Researcher: The target is a DUF6296 family protein from Kitasatospora: MTGNPRYAVTVPAPFGSHSPPQVVIVEYTGGHTAAGSPVYGDPETGLQVEIHGGAARVLAPGSGPAPPACLHAVPVG

The starting antibody Fv, with heavy (HC) and light (LC) chains each numbered sequentially, is: VH: QVQLQQWGAGLLKPSETLSLTCAVYGGSFSNYFWSWIRQPPGKGLEWIGEIWQVGNTIYNPSLKSRVTMSVDTSKNQFSLKVSSVTAADTAVYFCARIPVYEDENVVWGKGTTVTVSS VL: QSVLTQPPSASGTPGQRVSISCSGSSSNIGSPTVWWYQQLPGTAPKLLIFSNNKRPSGVPDRFSGSKSGTSASLAISGLRSEDEADYYCAAADSSLNIVVFGTGTKVTVL

Modelled complex:
Amino acid sequence: MTGNPRYAVTVPAPFGSHSPPQVVIVEYTGGHTAAGSPVYGDPETGLQVEIHGGAARVLAPGSGPAPPACLHAVPVG
Amino acid sequence: QVQLQQWGAGLLKPSETLSLTCAVYGGSFSNYFWSWIRQPPGKGLEWIGEIWQVGNTIYNPSLKSRVTMSVDTSKNQFSLKVSSVTAADTAVYFCARIPVYEDENVVWGKGTTVTVSS
Amino acid sequence: QSVLTQPPSASGTPGQRVSISCSGSSSNIGSPTVWWYQQLPGTAPKLLIFSNNKRPSGVPDRFSGSKSGTSASLAISGLRSEDEADYYCAAADSSLNIVVFGTGTKVTVL
């Protein structure tokens, strides 16, 4: 991804809920973890993740119920 | 205006646990992560670790077995513990608030001098 | 423990340009971003450059950063007496999973 890399991150509904999963679009923040991993975020919700191989590891949960530690992520153009 | 205030015991005996706390005033935890950095007398800066809002940490491997960081978002505070200290842990310890989005500044605490006696 | 290598000192007279190198590897400076910090005597470090070449608000434009390959550079143009300080580069190191600082450079204004 160049310029404006973006990912669609799927946030499942809480266990036992009948609500559909939500998709949050995250963009490169310009920041990195100490390991050099680019951090992606949605400034509106405050969700922040690092992305490895189609998975998003949560660093900040954003608004709403706490998501699982690891979420599905796909690149979007 | 965001300010960081640090506190904790500054004089320790060998084998004790260093415990420092840093509080954020005039800002929030949203869109930030947190770090501790130390500087031995007359020497350069050494990164200790970072902590993210969900409690994920990354620690300097040279210290990892002795270091614990924690965050309390309800108090806008984060903490450092270093167990089993020796004279080599004598340093000024700084806390820092680091923006996730690089359009903001890094804010440092003023430092806490920690001396480990012999 | 990995460090970024800087010259221990640099000097200039007022008005001159001083450059400080920061040498690393593909796992740290070769990654996307380098920071520079200024540390005045007896104080906490202050961010001077982020994202290789960007200045935070309040940092004069006579400070500039650059990066090429595994080396980064800080330049101070129009050197002033208040620039006398220690300067540190920093980067994340993906092979060691740490933030590494440079060895530091003391800038003296003659």

Modeller: All structures and all effects on binding here are computed rather than measured.

Researcher: Would HC Ile58→Leu be a gain or a loss for predicted binding?

Modeller: Neither one, so the starting design remains the running best. In CDR-H2, Ile58 rests against target Ala34. Leucine keeps that contact and also reaches target Thr33. A similarly sized, branched hydrophobic side chain seems to serve equally well, with no evident benefit from the extra contact.

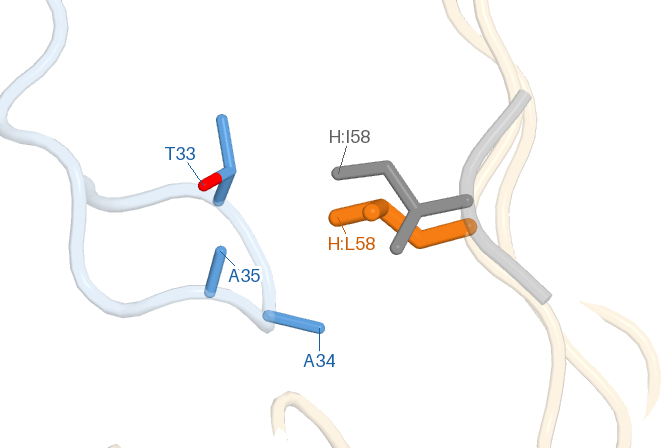
HC Ile58→Leu is shown with the old side chain gray, the new one orange, and target Thr33, Ala34 and Ala35 blue. Dashes in these pictures mark polar contacts in a single prediction; a bond that most other predictions lack is treated as absent in the text.

Researcher: Compare the HC Asn56→Leu/Tyr101→Met mutant with the running best: which is predicted to bind more tightly?

Modeller: The running best, by far. Its CDR-H2 Asn56 hydrogen-bonds to the backbone of target Val58, while CDR-H3 Tyr101 lies against target Thr29 and Pro43. The mutant cannot be placed reliably on the target. Losing either the polar amide or the aromatic ring could matter, but this pairing cannot separate them.

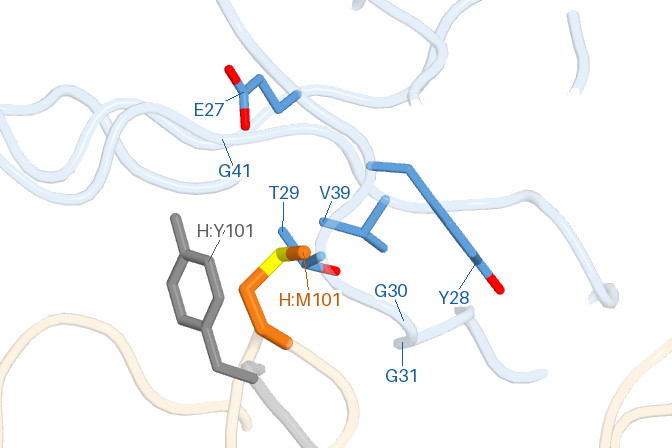
HC Tyr101→Met is overlaid on the earlier design's pose, near target Thr29, Val39 and Gly41.

Researcher: Could HC Ile58→Met give the binder a tighter hold?

Modeller: No, a much looser hold is predicted. Isoleucine contacts target Ala34, whereas methionine leaves the binding arrangement uncertain. Since leucine is tolerated, hydrophobicity alone seems insufficient: this spot may prefer a compact, branched side chain to a long, flexible one.

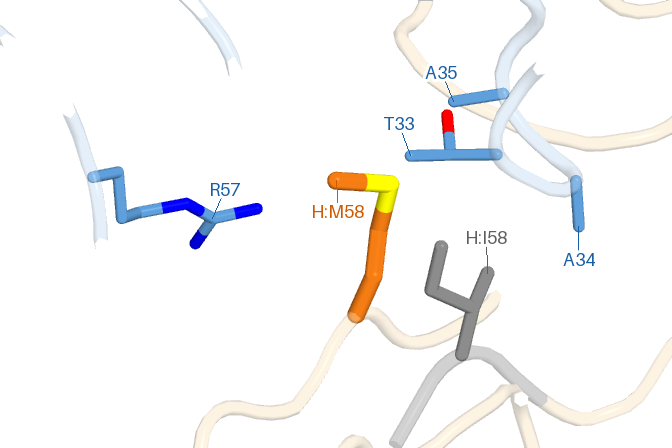
HC Ile58→Met is shown with target Thr33, Ala34, Ala35 and Arg57.

Researcher: After HC Val100→Ile, does the binder attach better than before?

Modeller: No, it is predicted to attach far less well. Val100, in CDR-H3, sits against target Thr29 and Gln48, and its backbone hydrogen-bonds to that threonine. Isoleucine adds only a methylene group, which suggests a tight fit, though there is no trustworthy mutant structure to confirm crowding.

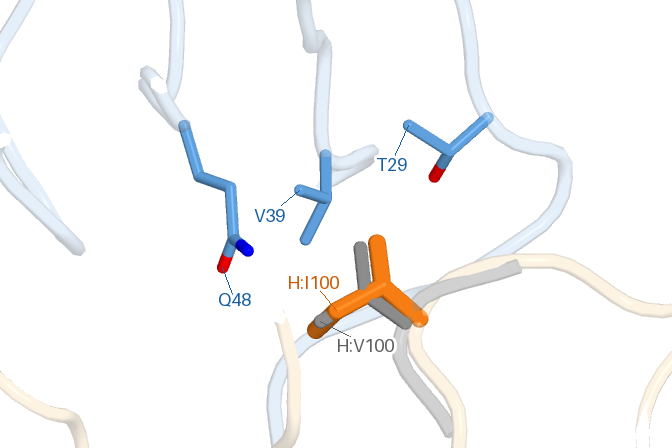
HC Val100→Ile is shown with target Thr29, Val39 and Gln48.

Researcher: Is binding better after LC Ile98→Ala, or not?

Modeller: Better, yes, in the prediction, and this becomes the running best. Ile98 in CDR-L3 only grazes target Ala34, whereas the new alanine forms a backbone-to-backbone hydrogen bond with it. Trimming a bulky side chain probably lets the main chain settle against the target loop.

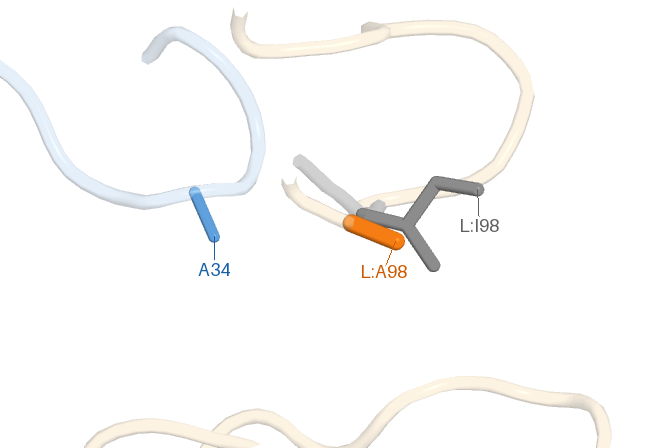
LC Ile98→Ala is shown beside target Ala34.

Researcher: Does HC Glu50→Asp/LC Ser94→Asp make this a weaker binder?

Modeller: Yes, far weaker as modelled, with no dependable placement. HC Glu50 in CDR-H2 contacts target Ala34 and hydrogen-bonds to its backbone, while LC Ser94 in CDR-L3 just brushes target Ala35. The shorter aspartate may fall short of that bond, and the added LC charge may be unwelcome. Neither substitution can be blamed individually.

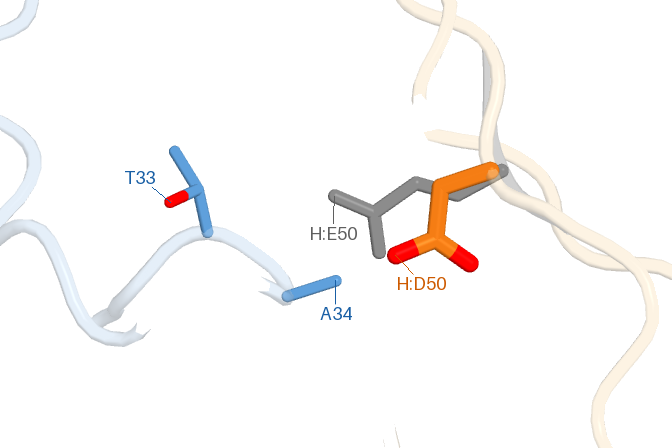
HC Glu50→Asp is shown with target Thr33 and Ala34.

Researcher: Would HC Tyr101→Arg be a gain or a loss for binding?

Modeller: A large predicted loss. Tyrosine offers target Thr29 and Pro43 a broad surface, and aromatic rings often pair well with proline. Flexible, charged arginine is probably a poor replacement, although its own contacts remain unresolved.

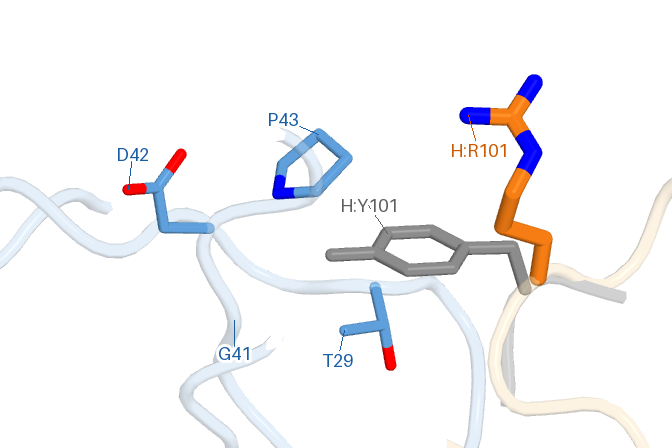
HC Tyr101→Arg is overlaid on the earlier design's pose, near target Thr29, Asp42 and Pro43.

Researcher: Which binds more tightly, the HC Tyr101→Thr mutant or the running best?

Modeller: The running best, by a wide computed margin. The mutant has no convincing docked position. Threonine retains a hydroxyl, but is probably too short to span target Thr29 and Pro43 as tyrosine does.

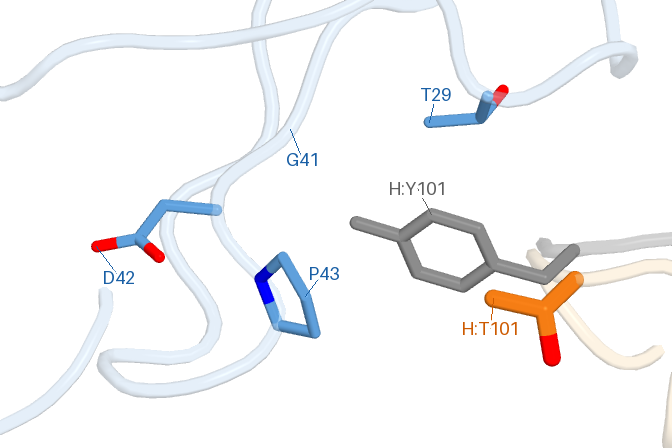
HC Tyr101→Thr is overlaid on the earlier design's pose, beside target Thr29, Asp42 and Pro43.

Researcher: Could HC Tyr101→Ser tighten the hold on the target?

Modeller: No, the expected hold is far looser, and the placement is again uncertain. Serine offers little surface to target Thr29 and Pro43. With long charged and small polar replacements all faring badly, the missing ring is the likeliest common cause.

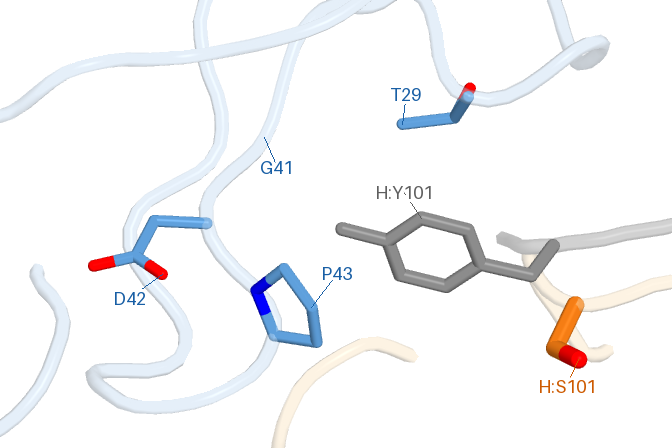
HC Tyr101→Ser is overlaid on the earlier design's pose, with target Thr29, Gly41, Asp42 and Pro43.

Researcher: Does the binder attach better after HC Val100→His/LC Asp93→Tyr?

Modeller: No, it is predicted to attach much less well. HC Val100 fits against target Thr29 and Gln48, while LC Asp93 in CDR-L3 hardly reaches target Ala34. Both replacements add bulk, and neither can be located reliably. The isoleucine result makes HC position 100 a suspect, but the LC substitution could also contribute.

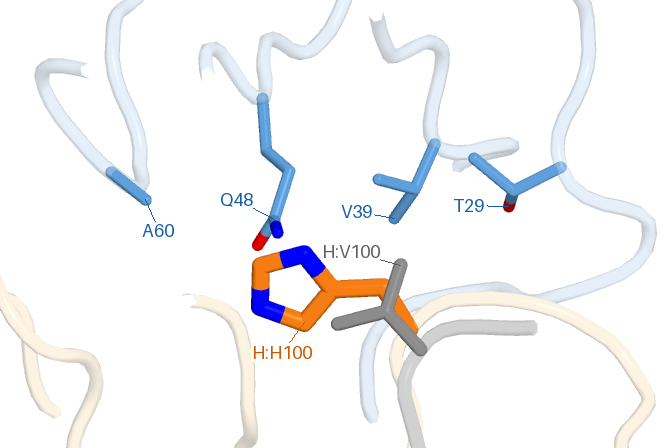
HC Val100→His is overlaid on the earlier design's pose, near target Thr29, Val39, Gln48 and Ala60.

Researcher: Is binding better after LC Val99→Met, or not?

Modeller: Better, yes, as computed, so it joins LC Ala98 in the running best. At this CDR-L3 position, both valine and methionine lean on target Ala34. Methionine may mould to the space better, but the contacts themselves do not explain the gain.

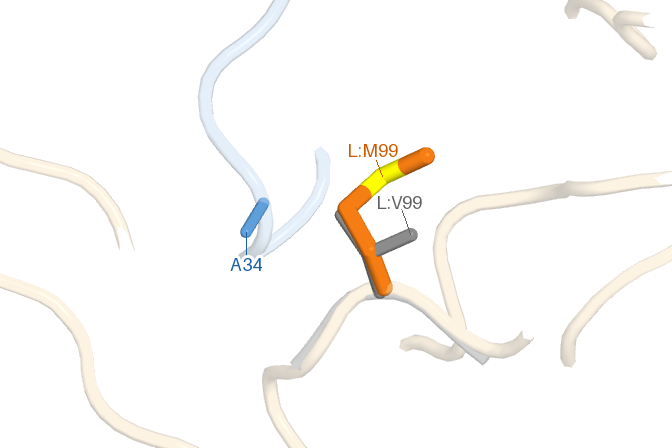
LC Val99→Met is shown beside target Ala34.

Researcher: Does HC Asn56→Ser/LC Asn97→Glu make this a weaker binder?

Modeller: No, a stronger one by prediction, and both substitutions carry forward. Going in, HC Asn56 rests on target Leu59; serine only skims target Arg57, Val58 and Leu59. In CDR-L3, Glu97 keeps the contact that asparagine makes with target Ala35. Elsewhere, HC Asn31 in CDR-H1 gains a hydrogen bond to the backbone of target Pro43. A small shift across the interface may be responsible, but neither substitution can take the credit alone.

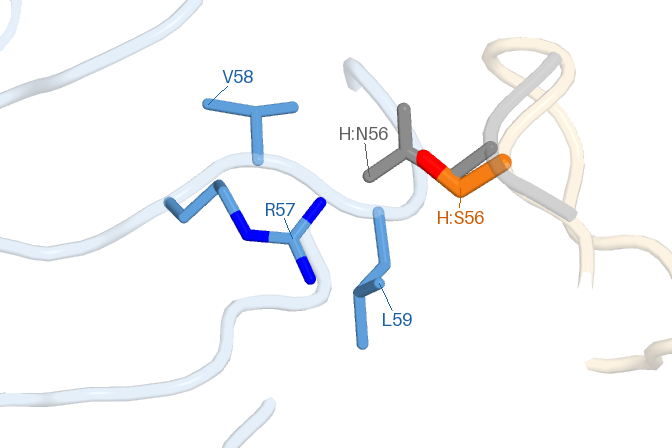
HC Asn56→Ser is shown with target Arg57, Val58 and Leu59.

Researcher: Would HC Val100→Met be a gain or a loss?

Modeller: A predicted loss. Methionine keeps valine's contact with target Gln48, trades packing against target Thr29 for a backbone hydrogen bond to it, and reaches target Leu59 and Ala60. HC Phe33 also gains contact with target Thr33, Val39 and Leu59. However, HC Asn31 loses its hydrogen bonds to target Pro43 and Gln48, and HC Trp52 loses target Val39. The longer side chain seems to rearrange the interface at the expense of more valuable interactions.

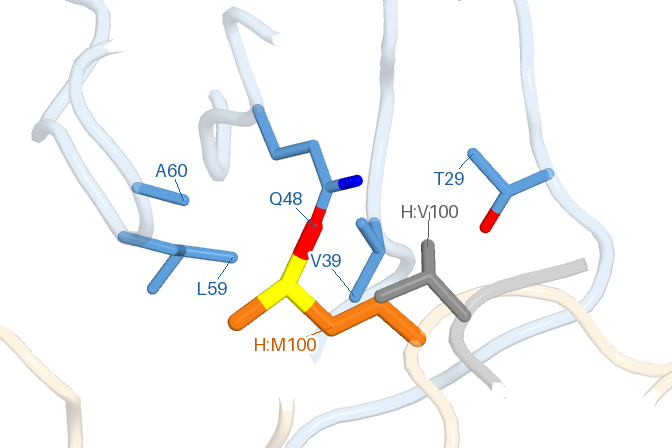
HC Val100→Met is shown with target Thr29, Gln48, Leu59 and Ala60.

Researcher: Compare HC Gln53→Glu with the running best: which binds more tightly?

Modeller: The running best is predicted to bind far more tightly. In CDR-H2, either residue makes a backbone-to-backbone hydrogen bond with target Leu59 and lies against target Ala60 and Pro61. HC Glu102 gains contact with target Gly30, while HC Asn31 loses its bond to target Pro43. That loss may contribute, as may the cost of placing a negative charge against nonpolar residues.

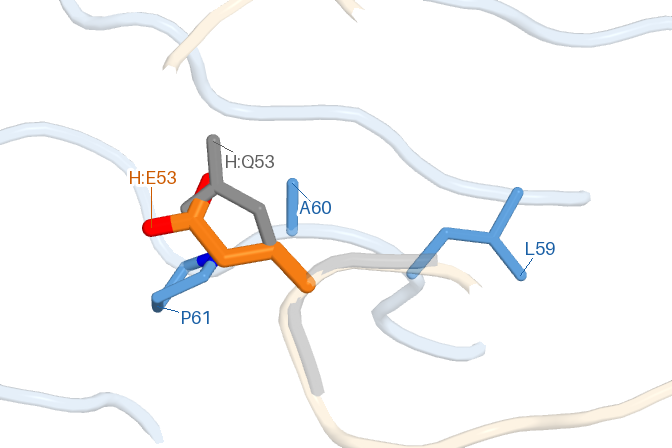
HC Gln53→Glu is shown with target Leu59, Ala60 and Pro61.

Researcher: Could HC Ser56→Thr give the binder a tighter hold?

Modeller: No, the modelled hold stays similar, so serine remains. Threonine settles against target Leu59, where serine makes only glancing contact with target Arg57, Val58 and Leu59. Either small hydroxyl-bearing side chain appears acceptable.

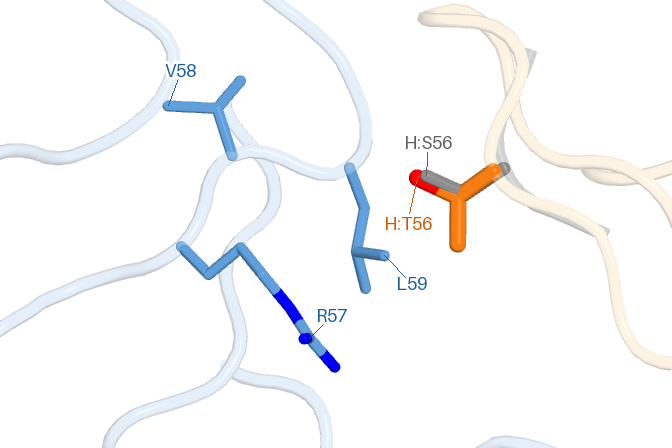
HC Ser56→Thr is shown with target Arg57, Val58 and Leu59.

Researcher: Which design ranks best overall?

Modeller: The one combining HC Asn56→Ser with LC Asn97→Glu/Ile98→Ala/Val99→Met. It is predicted to bind far better than the start, with a confidently modelled interface.

Its sequence is: VH: QVQLQQWGAGLLKPSETLSLTCAVYGGSFSNYFWSWIRQPPGKGLEWIGEIWQVGSTIYNPSLKSRVTMSVDTSKNQFSLKVSSVTAADTAVYFCARIPVYEDENVVWGKGTTVTVSS VL: QSVLTQPPSASGTPGQRVSISCSGSSSNIGSPTVWWYQQLPGTAPKLLIFSNNKRPSGVPDRFSGSKSGTSASLAISGLRSEDEADYYCAAADSSLEAMVFGTGTKVTVL

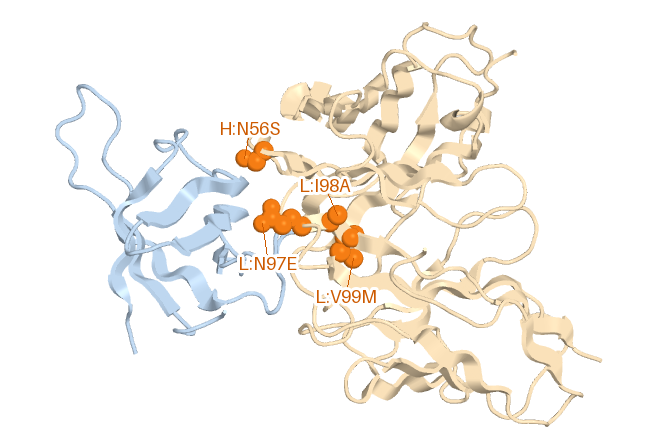
The final complex is shown with the target pale blue, the binder pale orange, and side chains that differ from the start as orange spheres.

Researcher: What does this target want from a binder?

Modeller: The predictions favor a close fit around the target's Ala34 loop. Target Ala34 is enclosed by HC Trp47, Glu50 and Ile58 and LC Met99, and its backbone bonds to HC Glu50 and LC Ala98. Small alanine is preferred at LC 98, methionine at LC 99, and isoleucine or leucine at HC 58. LC Pro32 and Glu97 flank this patch at target His32 and Ala35, respectively.

Along the target strand carrying Leu59, they favor backbone pairing by HC Gln53 and Val54, aromatic packing from HC Trp52, and a small polar residue at HC 56. Near target Thr29, they favor compact HC Val100 and aromatic HC Tyr101, which in the best design also hydrogen-bonds to the backbone of target Asp42. Polar HC Asn31 bonds to target Pro43 and Gln48.

They argue against enlarging HC Val100, removing the HC Tyr101 ring, or placing glutamate at HC 53 or methionine at HC 58. Shortening HC Glu50 is also suspect, though that evidence comes only from a paired substitution.